Changing a minibinder against Rv0504c

The target is the UPF0336 protein Rv0504c from Mycobacterium tuberculosis. Its binding site centers on a strand that offers backbone hydrogen bonds, flanked by helices and loops bearing both nonpolar and charged side chains.

Target sequence: TVPEEAQTLIGKHYRAPDHFLVGREKIREFAVAVKDDHPTHYSEPDAAAAGYPALVAPLTFLAIAGRRVQLEIFTKFNIPINIARVFHRDQKFRFHRPILANDKLYFDTYLDSVIESHGTVLAEIRSEVTDAEGKPVVTSVVTMLGEAAHHEADADATVAAIASI

Starting binder, 70 residues: MTQEELLKELEKEGTAEVPTKYSEIKDPNDKKVYELAIRKSMDREKLTEKEEDILLRIMPWYIALLNPNL

A model of the two together, with the target as the first chain:
């Protein structure tokens, strides 16, 4: 069932006030970190041969491009979940086009679902990522699972502790 | 899904989906490794190569946790 507090959270929307600028060196660093050696991550001539005007980000690049927003939504949505005991259960990306170097990415994030049962919270969070012209780039849907928060003051302390990592 | 497969699907279909799902881990040993990797990551313990590989394969959001300076 959905508790009364969680019902008031469903449908919440957060527009991040700043964008993420996709740097070509950040793409290269990320590609190395995930052991992805595809030439389009490293070489503009190879990206051009594939039809793209700049380095192409790896398919999981949103993991770092969306990191700030992911941290912010815990407080913005006031999700009743113990942050110290949460993990991402499932994730899906739908690309409308690849992320490219020099993109400015803007994030609109929605709380599509919150279910609390027997001390466990399952939340579904969707980010609609657009470019500077407002055109869709990627849709991200994350399912988070964790313990229900025992006390709101403890949740604030937990968020502060997580942020220090 | 590979980068090549993503780009090909985008050209053909106009969109492409990249699914990652914890619930689709079929090998119980992989599931245990994944769960241990999650716990160790939260405790800032060093992961084995197998633990890193399974996190990156299953839940790429942990890339940001494992690489805070990216």
């Amino acid at each position: 069932t959905v508790p009364e507090e969680a019902q008031t959270l469903i449908g919440k929307h957060y527009r991040a006030p700043d964008h993420f600028l996709v740097g070509r060196e950040k793409i290269r660093e990320f590609a190395v970190a995930v052991k992805d050696d595809h030439p389009t991550h490293y070489s503009e001539p190879d990206a051009a041969a594939a039809g793209y005007p700049a380095l192409v980000a790896p398919l999981t690049f949103l993991a770092i491009a969306g990191r700030r927003v992911q941290l912010e939504i815990f407080t913005k949505f006031n999700i009743p979940i113990n942050i110290a005991r949460v993990f991402h259960r499932d994730q899906k990306f739908r690309f409308h086009r690849p992320i490219l170097a020099n993109d400015k990415l803007y994030f609109d994030t929605y709380l599509d679902s919150v279910i609390e049962s027997h001390g466990t919270v399952l939340a579904e969070i969707r980010s609609e990522v657009t470019d500077a012209e407002g055109k869709p780039v990627v849709t991200s849907v994350v399912t988070m699972l964790g313990e229900a928060a025992h006390h709101e003051a403890d949740a604030d302390a937990t968020v502060a502790a997580i942020a220090s990592i | 899904m590979t980068q090549e497969e993503l780009l090909k699907e985008l050209e053909k279909e106009g969109t492409a989906e990249v699914p990652t799902k914890y619930s689709e881990i079929k090998d119980p040993n992989d599931k245990k490794v994944y769960e241990l990797a999650i716990r160790k990551s939260m405790d800032r313990e060093k992961l084995t190569e197998k633990e890193e590989d399974i996190l990156l394969r299953i839940m790429p959001w942990y890339i940001a946790l494992l690489n805070p300076n990216l």

All structures here are predicted, and every effect on binding is computed from the modelled interface rather than measured.

At the start, binder residues A16, V18, T20 and Y22 pair their backbones with target F95, F93, Q91 and R89. The binder's first helix lies against target H38, L59 and F95, its second reaches R85 and F87, and its fourth touches F30, T60 and H88. Each trial alters the current lead, initially this design, and is compared with it.

Trial 1 is L56→M + L70→H. Binder L56 only grazes target V34, while L70 rests against target E29, F30 and I64 and makes a backbone hydrogen bond to R67. Predicted affinity decreases. The model finds no reliable placement for this variant, so contacts cannot show which change is responsible.

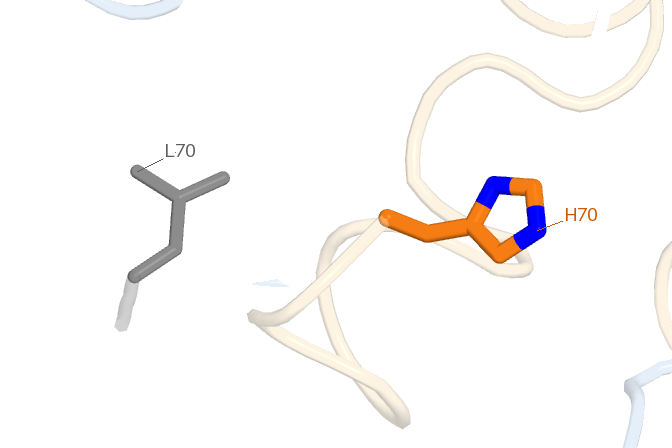
L70→H, with the earlier binder overlaid on the new pose; close-ups show the old side chain in gray, the new in orange and any target residues in blue. Dashes in these pictures mark polar contacts in a single prediction; the text counts only contacts that most of the models share.

Trial 2 makes S23→N + I63→M. Binder S23 brushes target D90 from a loop, and I63, in the fourth helix, contacts target F30 and V34. The pair is predicted to be neutral and is not kept. N23 has no steady partner and M63 shifts to target A33, perhaps trading one nonpolar contact for a comparable one.

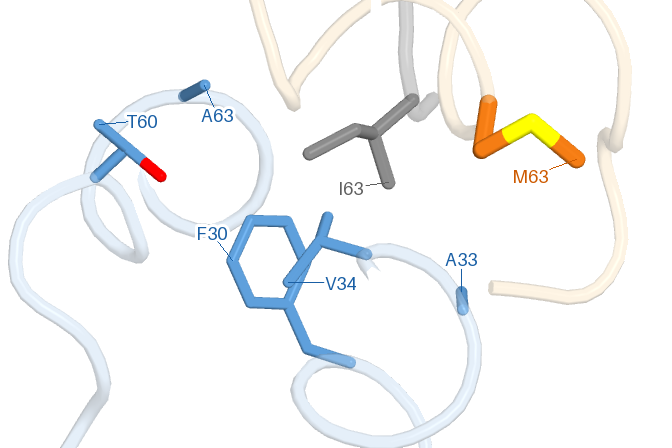
I63→M with target F30, A33 and V34.

Trial 3 tries L10→N + W61→Y. Binder L10 lies along target F95 through P98, while W61 touches target A63, Q70 and H88 and hydrogen-bonds to Q91. Computed binding stays about level, and the current lead stands. The variant's placement is uncertain, however, so this is weak evidence that either residue is dispensable.

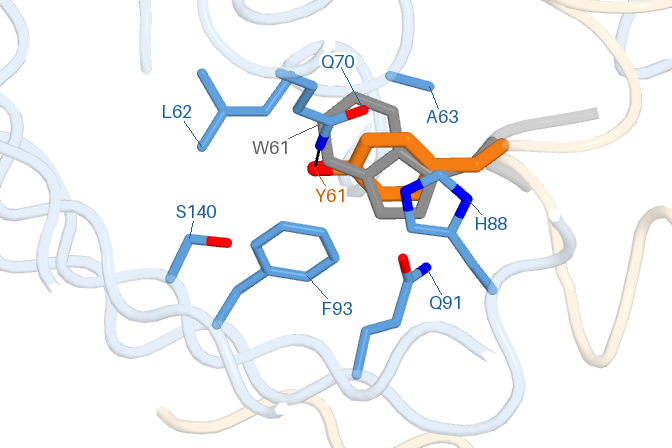
W61→Y with target A63, Q70, H88 and Q91.

Trial 4 is T20→Y, in the binder's strand, where threonine hydrogen-bonds to the backbone of target Q91. Predicted affinity increases greatly, and this becomes the current lead. Y20 keeps the backbone pairing and adds packing against target T60 and F93. Strand pairing uses main-chain atoms, leaving the side chain free for other work, and the aromatic ring probably buries surface that threonine cannot reach.

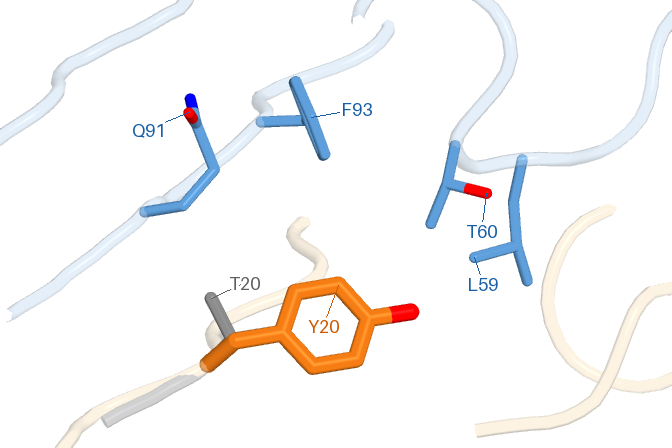
T20→Y with target L59, T60, Q91 and F93.

Trial 5 combines P19→I + W61→V. Binder P19, in the strand, scarcely meets target Q91 and K92, and W61 now contacts target T60, H88 and Q91. Computed binding goes up, and both changes are carried forward. I19 lies against target K92, while V61 fits among target A63, H88, Q91 and F93. Isoleucine generally suits a strand better than proline, and valine may sit more easily beside the binder's new Y20, but their contributions cannot be separated.

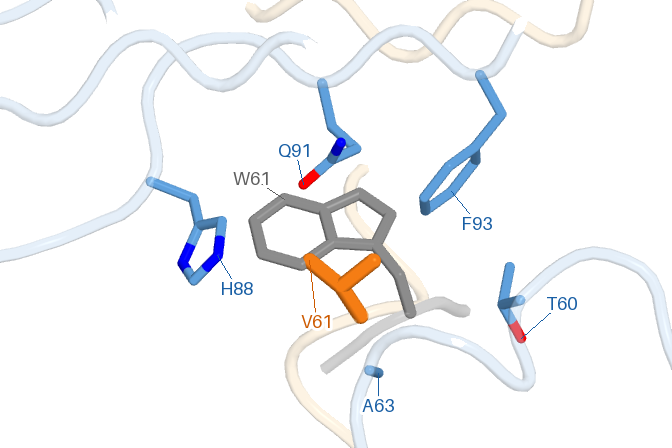
W61→V with target T60, A63, H88, Q91 and F93.

Trial 6 makes E4→L + Y34→Q. In the binder's first helix, E4 hydrogen-bonds to target H38; in its second, Y34 lightly touches target H88. The pair is predicted to destabilize the complex strongly. L4 only skims target H38, Q34 meets target F87, and binder Q3 loses its bond to the backbone of target L59. Weaker polar anchoring of the first helix is a plausible cause, though removing the aromatic ring may also matter.

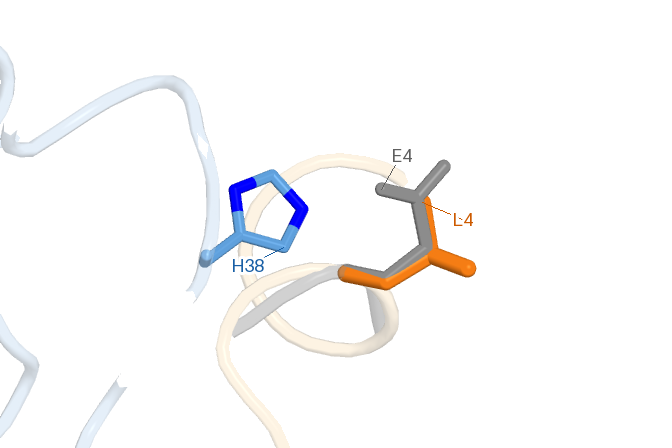
E4→L with target H38.

Trial 7 is A16→L, at the start of the binder's strand, where alanine pairs with the backbone of target F95. Computed binding goes down sharply. No dependable pose emerges, so crowding by the larger side chain is only a guess.

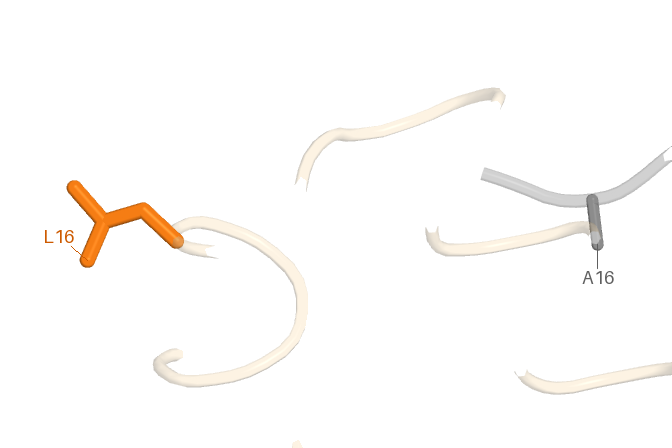
A16→L, with the earlier binder overlaid on the new pose.

Trial 8 tries T15→M + M42→W. Binder T15, in a loop, touches target H96. M42, in the second helix, contacts target R85, F87, A155 and T158. The pair is predicted to be beneficial and joins the current lead. M15 moves onto target R94, while W42 spans target R85, V86, T158, V159 and I162 and hydrogen-bonds to the V86 backbone. Tryptophan's broad ring and NH donor seem suited to this spot between strand and helix, although this trial alone cannot assign credit.

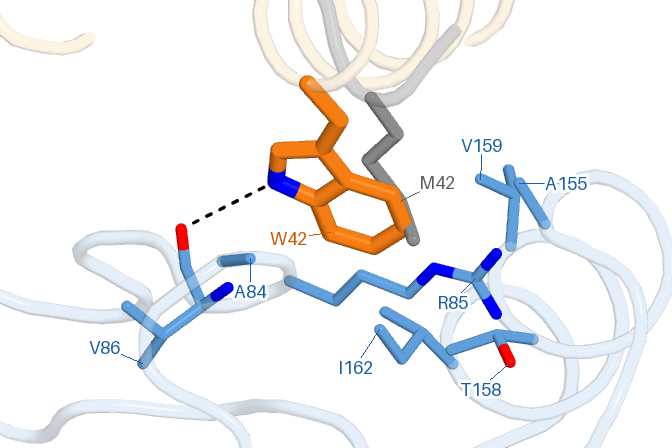
M42→W with target R85, V86, T158, V159 and I162.

Trial 9 makes M15→T + I38→V, where binder M15 touches target R94 and binder I38 touches target F87. Predicted affinity is essentially unchanged, and the current lead stays. T15 hydrogen-bonds to target R94 and contacts H96, and V38 still reaches target F87. Both replacements retain their partners, which may explain the tolerance.

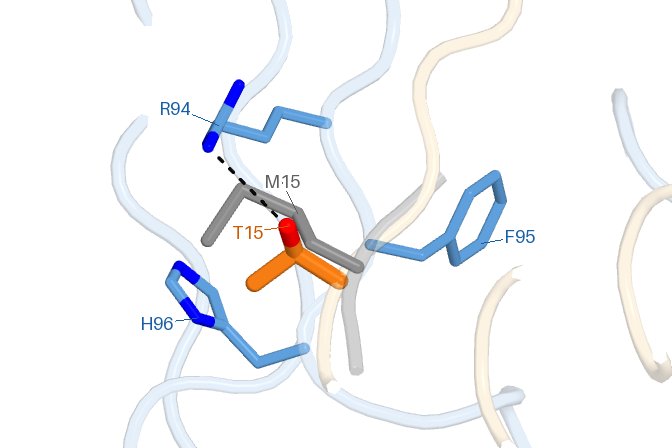
M15→T with target R94, F95 and H96.

Trial 10 is A16→L + Y62→I. Binder A16 pairs with target F95, while Y62, in the fourth helix, leans on target H88 and hydrogen-bonds to its backbone. The combination is predicted to be strongly deleterious, and the model cannot place the binder with confidence. Since A16→L alone does similar harm in trial 7, little can be concluded about position 62.

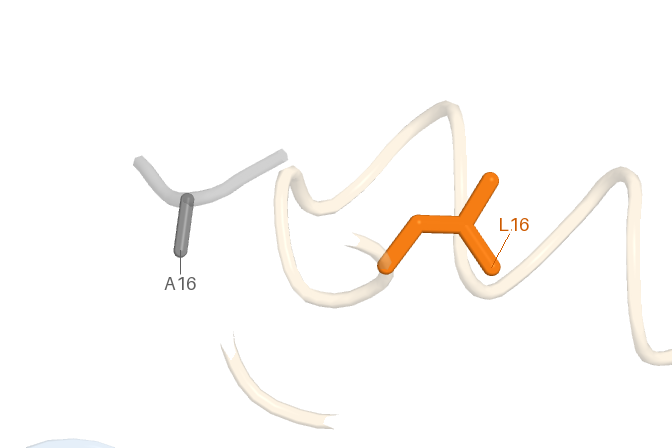
A16→L in trial 10, with the earlier binder superimposed on the new pose.

Trial 11 is Q3→M. This first-helix glutamine touches target H38 and H41 and hydrogen-bonds to the backbones of A57 and L59. Computed binding holds steady, and the change is not adopted. M3 gives up those bonds but contacts target H38, H41, P58 and L59, so added packing appears to compensate.

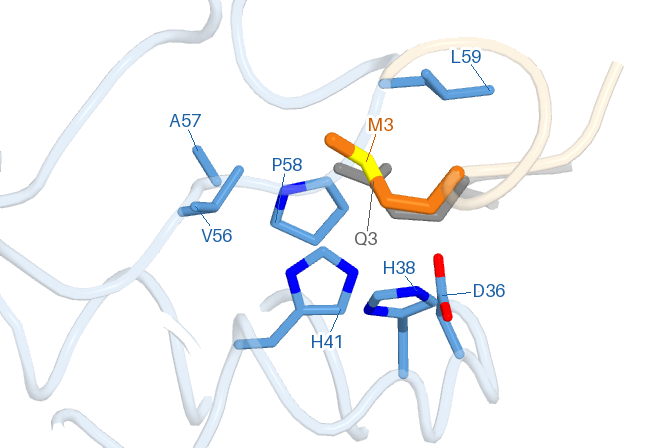
Q3→M with target H38, H41, A57, P58 and L59.

Trial 12 combines A16→I + K31→L. Binder A16 pairs with target F95, and K31, in the second helix, hydrogen-bonds to the backbone of target A163. Predicted affinity decreases steeply. I16 keeps the pairing and adds packing on target F95, but L31 has no lasting contact. Binder Q3 also loses both bonds to the target backbone, and L7 leaves target P98. Isoleucine may displace the first helix, with the lost lysine bond possibly adding to the cost.

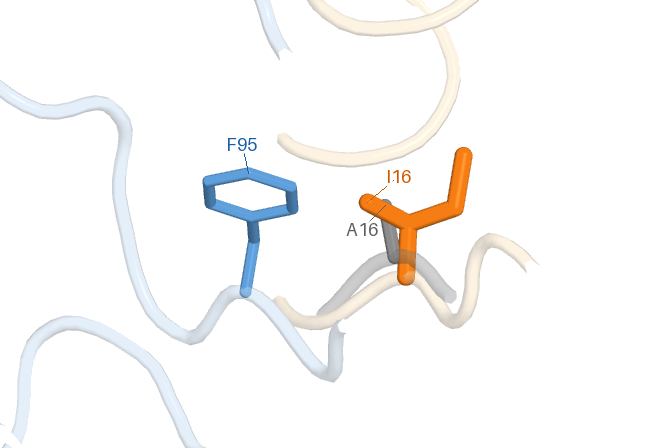
A16→I with target F95.

Trial 13 makes A64→E in the fourth helix, where the binder's alanine sits against target A63. This is predicted to destabilize the complex. E64 makes only glancing contact with target H88, and binder Y20 loses its packing on target Q91 and F93. A longer, charged side chain is costly to bury and probably unsettles this largely nonpolar patch.

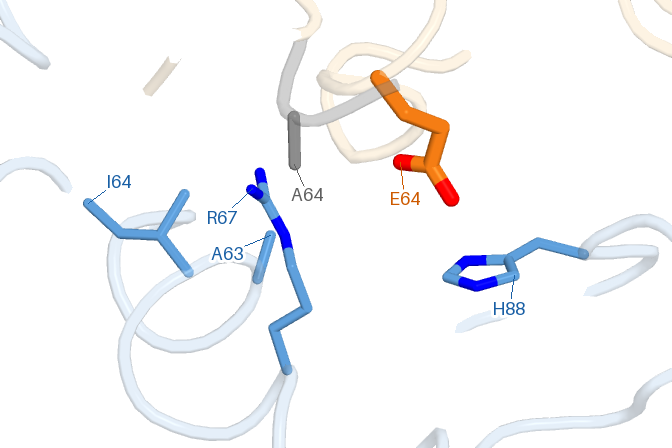
A64→E with target A63, I64, R67 and H88.

Trial 14 tries Q3→M + W42→M. Binder Q3 bonds to the backbones of target A57 and L59, while W42 bridges target R85 and V86 to the helix bearing V159. Computed binding goes down. M3 packs much as in trial 11. M42 touches target R85, F87 and T158, but lacks the V86 bond and the contacts with V159 and I162. Because Q3→M alone is predicted to be neutral, losing tryptophan is the likely cause.

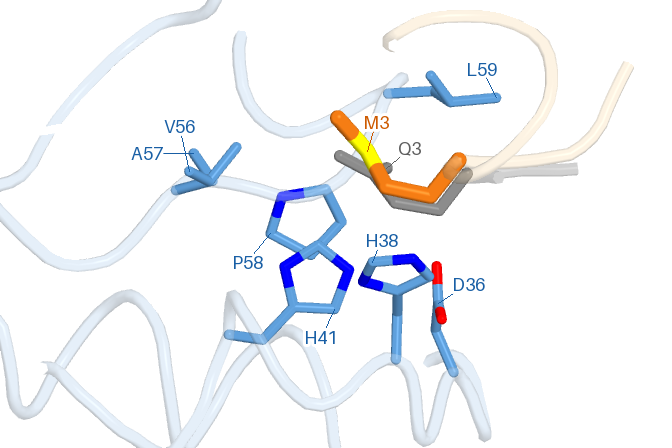
Q3→M with target H38, H41, V56, P58 and L59.

Trial 15 is A16→F, replacing the binder alanine that pairs with target F95. The change is predicted to be deleterious. F16 preserves the pairing and contacts target L59 and F95, yet binder Q3 again loses its bonds to the target backbone, and L7 its contact with target P98. Extra packing here seems to come at the first helix's expense. Size alone is not the explanation, since the smaller leucine costs more in trial 7.

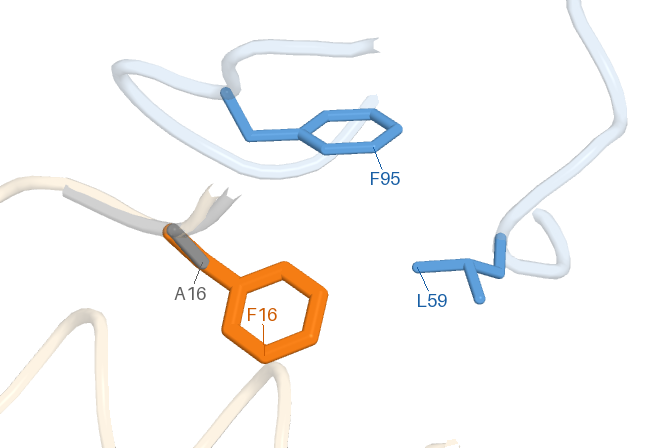
A16→F with target L59 and F95.

The best design overall is the one from trial 8, carrying T15→M + P19→I + T20→Y + M42→W + W61→V. Its interface is confidently modelled, and its predicted affinity is far above that of the start.

Final sequence: MTQEELLKELEKEGMAEVIYKYSEIKDPNDKKVYELAIRKSWDREKLTEKEEDILLRIMPVYIALLNPNL

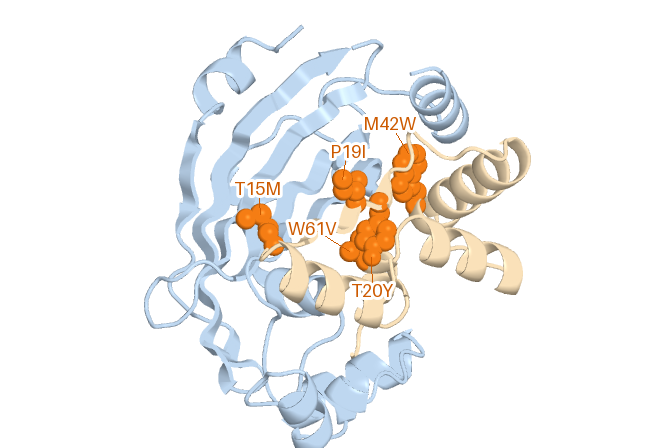
The whole final complex, with the target in pale blue, the binder in pale orange and side chains that differ from the start as orange spheres.

Against this target, the predictions favor a binder whose positions 16, 18, 20 and 22 pair with the target backbone from F95 to R89. The clearest side-chain preferences are tyrosine at binder position 20, covering target T60 and F93, and tryptophan at 42, reaching from target V86 to V159 and I162. Isoleucine at 19 and valine at 61 are favored as a pair. Nonpolar binder residues L6, L7, L10, I63 and L70 cover the flanks, while positions 3, 15, 38 and 63 appear to tolerate the alternatives tried.

The predictions also favor keeping alanine at binder positions 16 and 64, avoiding bulky nonpolar residues at the first and glutamate at the second. They disfavor replacing binder E4 and Y34 together, or L56 and L70 together, and they suggest that a new contact is a poor bargain when it loosens the first helix's hold on the target.